Tuning a minibinder against a Cardinium transposase family protein

The starting design is a helical minibinder of 83 residues, and modelling finds no dependable way to seat it on its target, a transposase family protein from the Cardinium endosymbiont of Tipula unca.

Starting design: MLSKKEKKEKIRGLMILLLLYAEPGGGKEAYKELSKVYKSDKSLEEILKEAEKIYKKYKKDASKNMEKTFKAAIKAMKKIIKQ

Target: MALTYKKLSKYPHSLRRLVGIELSQLNAILTSLTPIWSKHLRNSYDRPGRYYKHDLGSMVSLLLIYYRSYTTQEFVGYLFDLDKSNVCRIIKKLEPLLASRF

Every structure and binding verdict here is computed, not measured. Each design is made from the current lead, at first the starting design, and compared with it.

K42L changes a lysine in a binder loop, whose contacts cannot be read from so uncertain a pose. Would dropping this edit mean missing a better binder?

Prediction: No, it binds about the same. Leu42 makes no steady contact with the target, which may be why trading a charge for a hydrophobic side chain matters little. The edit is not kept.

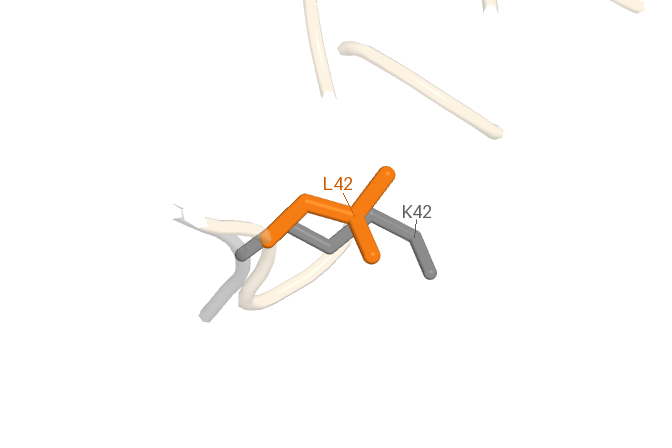
K42L, with the old side chain gray and the new one orange; target residues are blue in close-ups, though none is near enough to appear here. Each close-up shows one of several predicted models, with close polar atoms joined by dashes; the text follows the consensus of the predictions, so the two can differ.

K10W puts a bulky aromatic ring in the binder's helix 1, replacing a lysine with no assignable partners. Does this design bind more tightly than the current lead?

Prediction: No, less tightly. Its placement is still uncertain, so contacts cannot explain the decline, and the starting design stays.

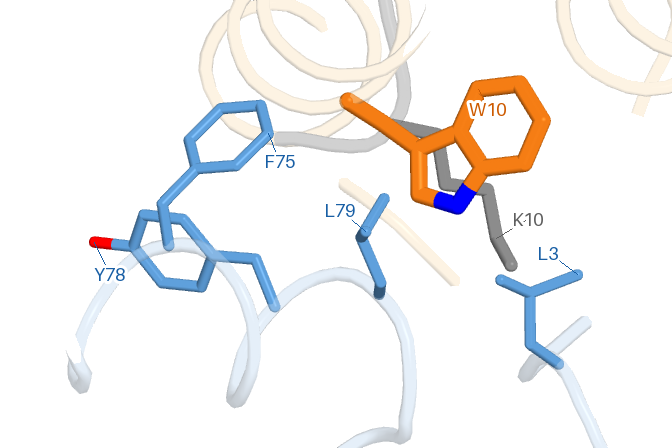
K10W, with the old binder laid onto the new pose, beside target Leu3, Phe75, Tyr78 and Leu79.

N65D turns an asparagine in the binder's helix 4, also without assignable partners, into an acid of similar size. Is binding impaired?

Prediction: Not at all; it is enhanced, and this design becomes the current lead. The binder now takes a credible pose, with its Asp65 just grazing target Arg16. Attraction between the opposite charges may help orient it, though so light a contact is thin evidence.

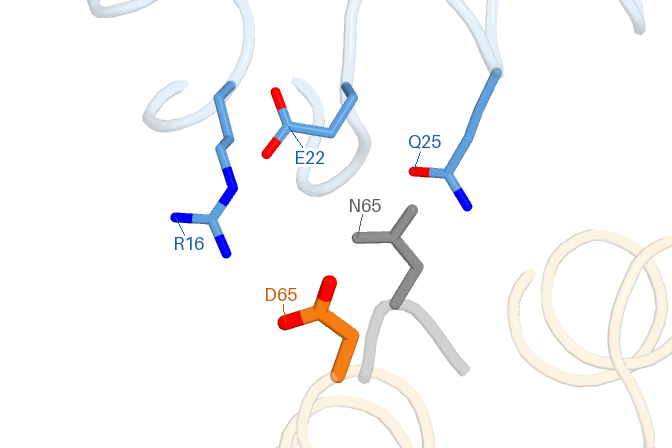
N65D with target Arg16, Glu22 and Gln25.

I16V+Y38R alters two binder helices. Ile16 in helix 1 rests against target Tyr67, Glu95, Leu98 and Phe102, while Tyr38 in helix 2 lies on target Ala99. Would we overlook a better binder by discarding the pair?

Prediction: No, discard it; binding declines. The model can no longer place the binder reliably. A shorter side chain and a new charge could each disturb this largely hydrophobic patch, but their effects cannot be separated.

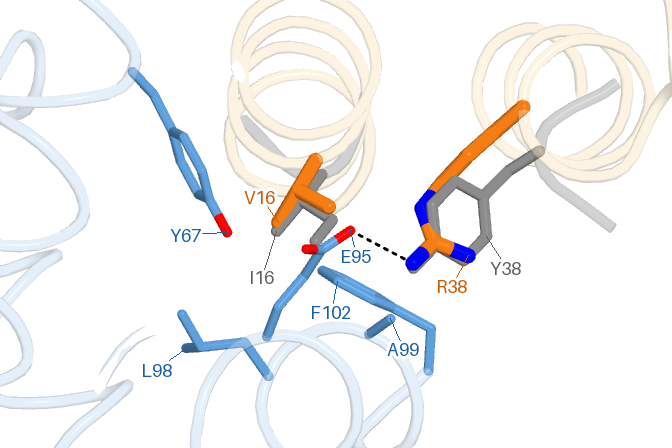
I16V+Y38R with target Tyr67, Glu95, Leu98, Ala99 and Phe102.

Q83E adds a negative charge at the binder's C-terminus, where Gln83 leans on target Tyr70 and hydrogen bonds to it. Is the grip tighter than the current lead's?

Prediction: No, it is about as tight. Glu83 keeps both interactions, probably because glutamate has nearly the same shape and can also accept a hydrogen bond. The current lead retains glutamine.

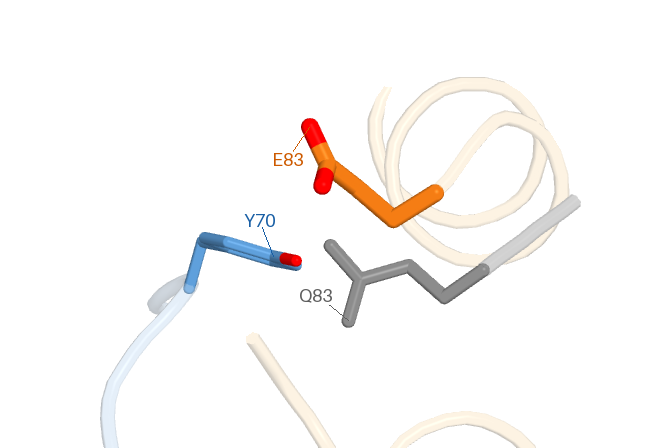
Q83E next to target Tyr70.

I16H places a polar ring where the binder's isoleucine meets target Tyr67, Glu95, Leu98 and Phe102. Does binding suffer?

Prediction: Yes, it suffers, and the pose becomes doubtful. Flat, polar histidine is presumably a poor substitute for a branched hydrocarbon among these neighbours. Ile16 stays.

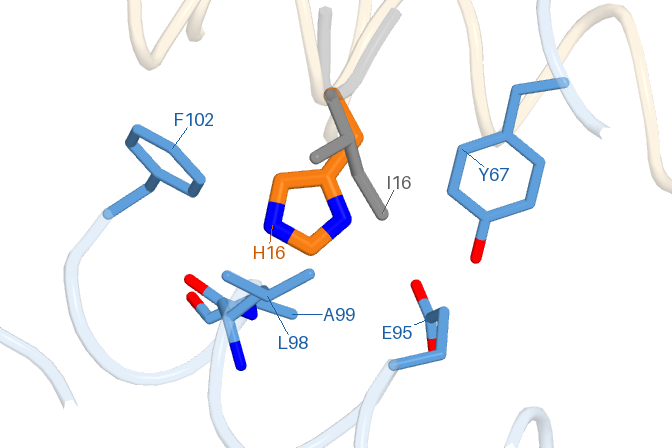
I16H among target Tyr67, Glu95, Leu98, Ala99 and Phe102.

A72D gives the binder's helix 4 another acid, replacing an alanine that has no consistent contact with the target. If we left it out, would we miss a better binder?

Prediction: Yes, keep it; it binds better and joins N65D in the current lead. Asp72 forms a salt bridge with target Arg16, a plausible source of the gain. Contacts also shift along binder helix 1: Lys10 and Leu14 reach target Tyr67 as Ile16 leaves it, Leu14 also meets target Arg68, and Arg12 loses its salt bridge to target Glu95.

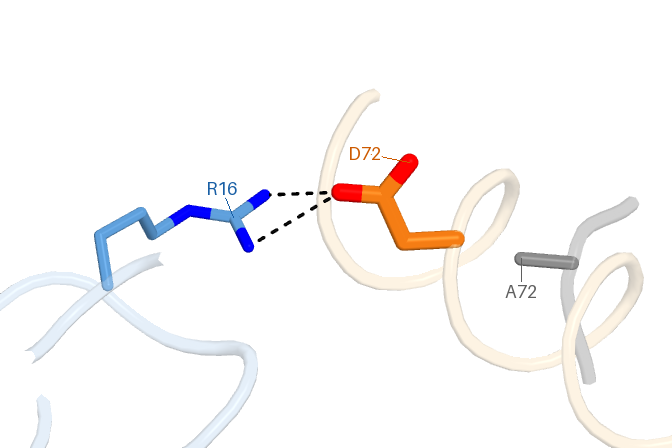
A72D with target Arg16.

Y21R replaces a tyrosine in binder helix 1 that sits against target Ile21 and Gln25. Does the arginine design hold on more tightly?

Prediction: No, about as tightly, so Tyr21 remains. Arg21 still contacts target Ile21 and hydrogen bonds to Gln25, suggesting that its long stem can partly stand in for the ring. Other changes may cancel out: binder Lys39 gains a hydrogen bond to the backbone of target Phe102, while binder Asp72 loses its salt bridge.

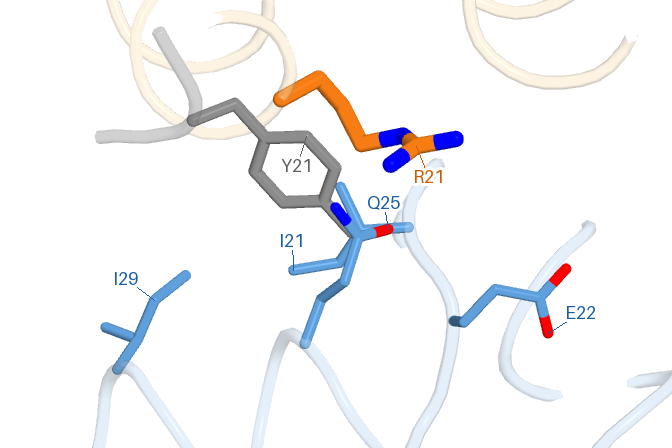
Y21R with target Ile21, Glu22, Gln25 and Ile29.

D65N+I80M makes two changes in binder helix 4. In the current lead, Asp65 lies near the like charge of target Glu22, and Ile80 presses on target Tyr70. Does the pair weaken binding?

Prediction: Yes, it weakens it, and the pair is set aside. No trustworthy pose remains. Removing a possible repulsion looks attractive, but it reverses an edit that helped earlier; the flexible methionine may also contribute.

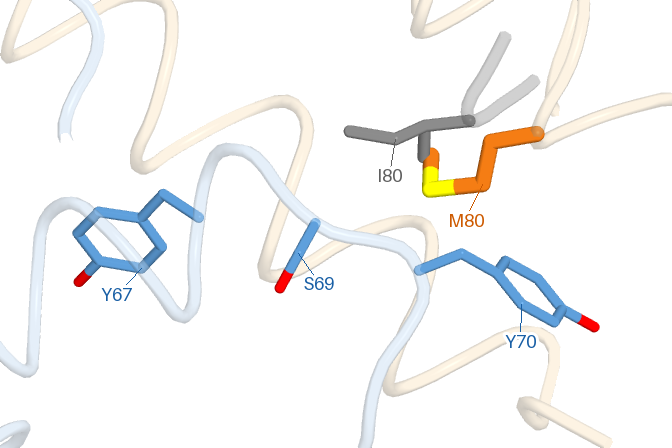
I80M with target Tyr67, Ser69 and Tyr70.

T69L+I80Y enlarges two side chains on that helix. Binder Thr69 brushes target Arg16, Gly20 and Ile21, and binder Ile80 contacts target Tyr70. Would skipping this design cost us a better binder?

Prediction: No, skip it; binding falls. Crowding at either site is conceivable, but the pose is too uncertain to show it.

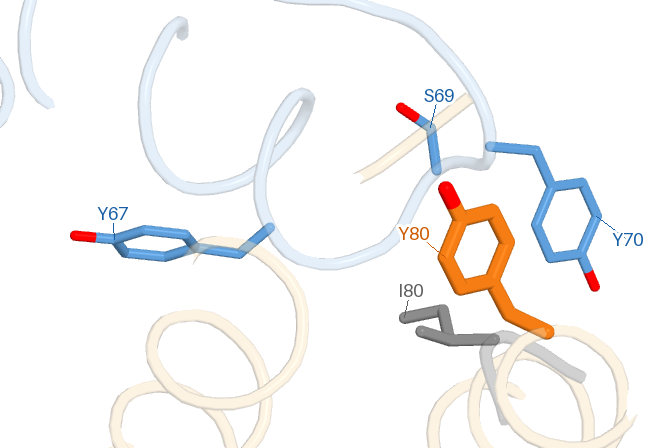
I80Y, laid onto the earlier design's pose, with target Tyr67, Ser69 and Tyr70.

D72E+I80Q lengthens the binder acid that pairs with target Arg16 and puts an amide in place of the isoleucine on target Tyr70. Does this bind more tightly than the current lead?

Prediction: No, far less tightly, and neither edit is kept. The binder has no settled position. A misaligned salt bridge or lost hydrophobic packing could be responsible. These three replacements of Ile80 all accompany a decline, but each comes with a second edit.

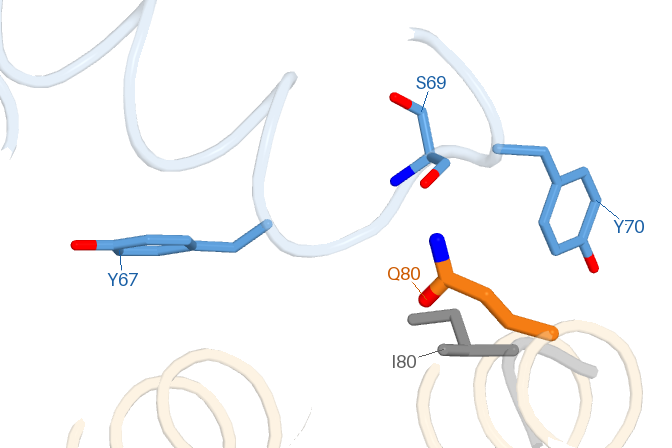
I80Q, superimposed on the earlier design's pose, with target Tyr67, Ser69 and Tyr70.

I16P puts proline within binder helix 1, where the current lead's Ile16 rests on target Glu95. Is binding impaired?

Prediction: Yes, severely, and no convincing pose survives. Proline lacks the backbone hydrogen bond donor that a helix needs, so it probably distorts the helix as well as removing isoleucine's packing. The current lead stands.

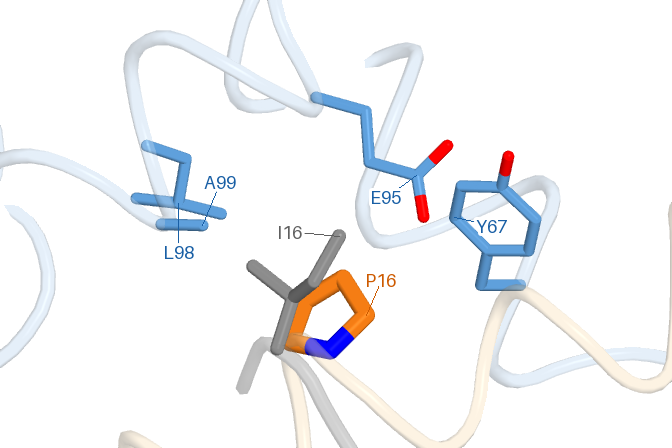
I16P with target Tyr67, Glu95, Leu98 and Ala99.

E9H+K10R changes neighbours in binder helix 1. Glu9 lies against target Tyr66 and hydrogen bonds to it and to Gln73. Binder Lys10 touches target Tyr66 and Tyr67 and hydrogen bonds to the target backbone at Tyr66, Ser69 and Thr71. Would dropping the pair mean missing a better binder?

Prediction: Yes, keep it; it binds better, and both edits enter the current lead. His9 hydrogen bonds to target Glu95, while Arg10 lies along target Tyr66 and bonds to the backbone of Thr71. Binder Ile16 regains target Tyr67, and binder Lys39 and Thr69 bond to the target backbone at Phe102 and Gly20 respectively, although binder Leu14 and Leu17 give up some packing. Removing an acid near target Glu95 may help, as may arginine's broad tip, but this design cannot apportion the credit.

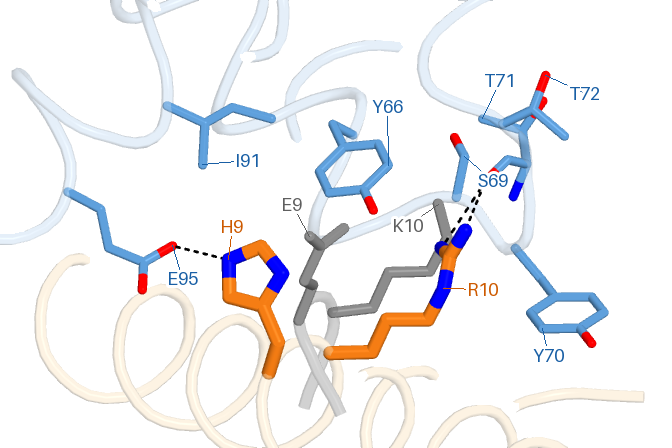
E9H+K10R with target Tyr66, Ser69, Tyr70, Thr71, Thr72, Ile91 and Glu95.

L19K+Y38H makes two binder positions more polar. Leu19 in helix 1 nestles against target Phe102, and Tyr38 in helix 2 against target Ala99. Is the result a tighter binder?

Prediction: No, a far weaker one, which is not carried forward. Its placement is unreliable. As with I16V+Y38R, this hydrophobic end of the site seems to tolerate added charge or polarity poorly, though neither edit is tested alone.

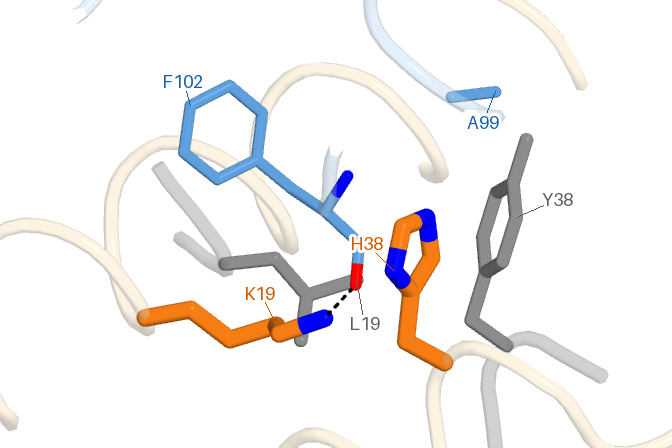
L19K+Y38H with target Ala99 and Phe102.

H9F+L19I replaces the binder histidine that hydrogen bonds to target Glu95 and reshapes the leucine on target Phe102. Does this harm binding?

Prediction: Yes, it does, so the current lead is unchanged. Phe9 contacts target Tyr66, Ile91 and Glu95. Ile19 still meets target Phe102, and binder Tyr38 and Lys39 now pack there too. The extra packing may fail to repay the lost hydrogen bond, or isoleucine may suit the helix less well than leucine.

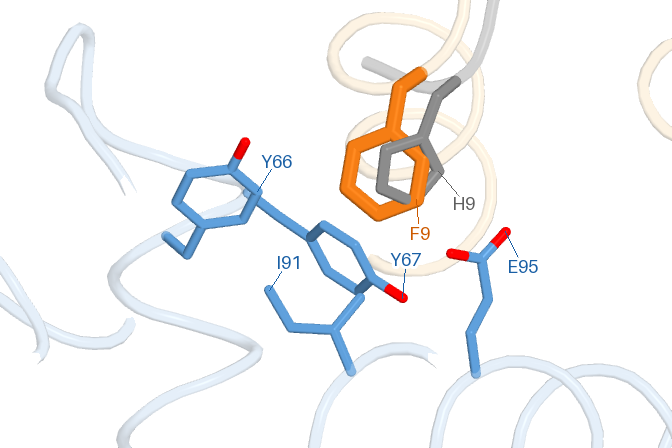
H9F with target Tyr66, Tyr67, Ile91 and Glu95.

P24A swaps a proline in binder helix 1, which has no lasting target contact, for alanine. Would passing over it lose us a better binder?

Prediction: Yes, keep it; it binds far better and becomes the current lead. Ala24 tucks against target Gln25 and Ile29. Binder Leu17, Tyr21 and Tyr38 gain contacts with target Tyr67, Leu64 and Phe102 respectively. Alanine favors helices and may let this one seat more closely, which would explain gains well beyond the edit.

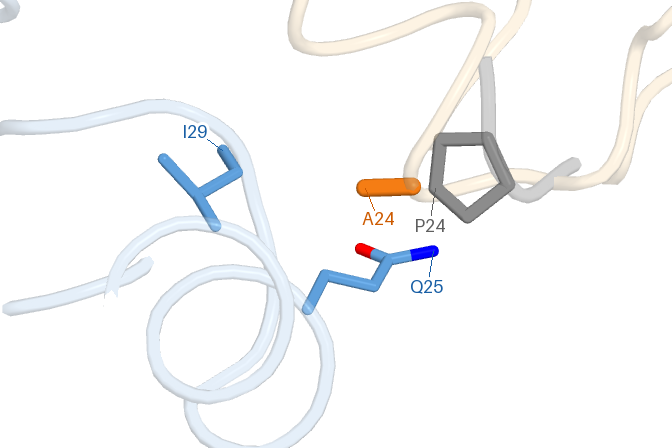
P24A with target Gln25 and Ile29.

R10K+A76S touches binder helices 1 and 4. Arg10 rests on target Tyr66 and bonds to the backbone of Thr71, while binder Ala76 only skims target Arg68. Does this design bind more tightly than the current lead?

Prediction: No, far less tightly, and it is set aside. Lys10 recovers its earlier backbone bonds and tyrosine contacts, Ser76 still skims target Arg68, and binder Asp72 regains its salt bridge. However, binder Ile16 and Leu17 lose their respective contacts with target Tyr67 and Arg68, and binder Tyr21 loses its bond to the backbone of target Val19. These losses may outweigh the gains.

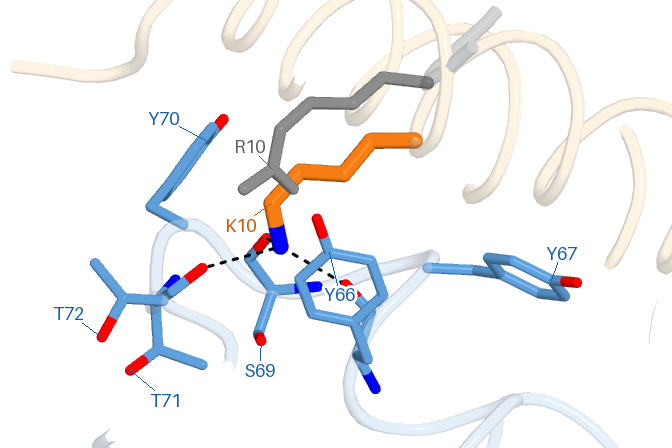
R10K with target Tyr66, Tyr67, Ser69, Tyr70, Thr71 and Thr72.

R10K alone replaces the same binder arginine on target Tyr66 and Thr71, leaving binder Ala76 in place. Is binding impaired?

Prediction: Yes, greatly, so the serine is not needed for a large decline, and Arg10 stays. Lys10 touches target Tyr66 and bonds to the target backbone at Tyr66, Ser69 and Thr71. Farther away, binder Tyr21 loses target Ile29 and Leu64, and binder Met66 loses target Ile21. Arginine may support a better overall seating, since the local contacts alone do not explain its advantage.

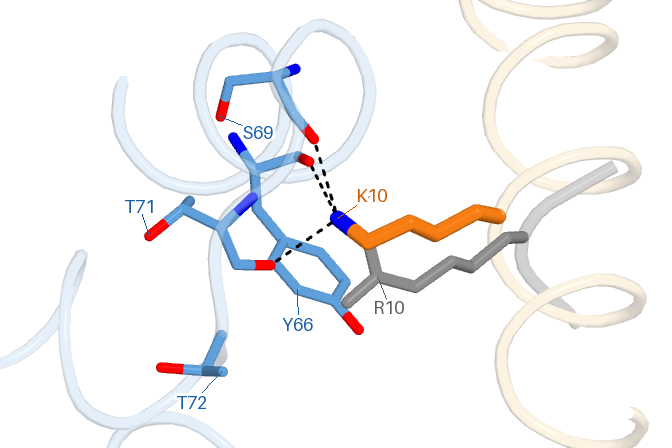
R10K with target Tyr66, Ser69, Thr71 and Thr72.

The best design overall carries E9H+K10R+P24A+N65D+A72D. It is predicted to bind far better than the starting design, with a confidently modelled interface.

Final design: MLSKKEKKHRIRGLMILLLLYAEAGGGKEAYKELSKVYKSDKSLEEILKEAEKIYKKYKKDASKDMEKTFKDAIKAMKKIIKQ

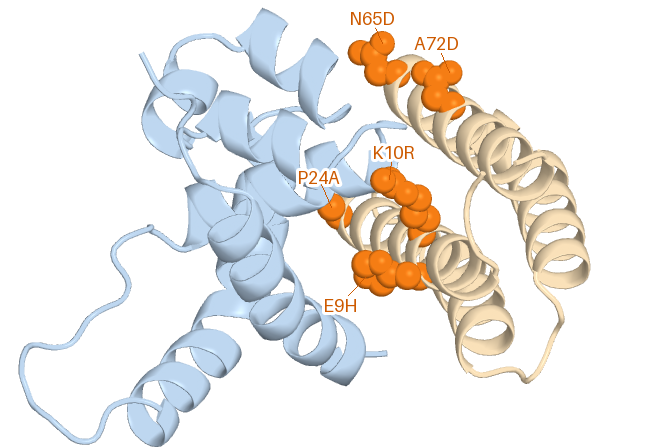
The whole final complex, with the target pale blue, the binder pale orange and side chains that differ from the start as orange spheres.

What does this target want from a binder? The predictions favor a hydrophobic face on binder helix 1, where Ile16, Leu17, Leu19, Leu20 and Tyr21 cover target Ile21, Ile29, Leu64, Tyr67, Leu98 and Phe102. On that helix they strongly prefer arginine to lysine at position 10 and alanine to proline at 24. Hydrogen-bonding histidine fits at 9, though it is never tested alone, and binder Glu23 pairs with target Arg101.

Around this core, the favored binder keeps aromatic Tyr38 on target Ala99 and Phe102, and hydrophobic Ile80 on target Tyr70, both supported only by paired edits. Aspartates at binder positions 65 and 72 each help when introduced near target Arg16, although the Asp72 salt bridge is absent from the final model. Binder positions 21, 42 and 83 tolerate the one substitution tried at each.

The predictions argue against proline or histidine at binder position 16, against added charge or polarity facing target Ala99 and Phe102, and against choosing a side chain for its local hydrogen bonds without checking the packing across the rest of the interface.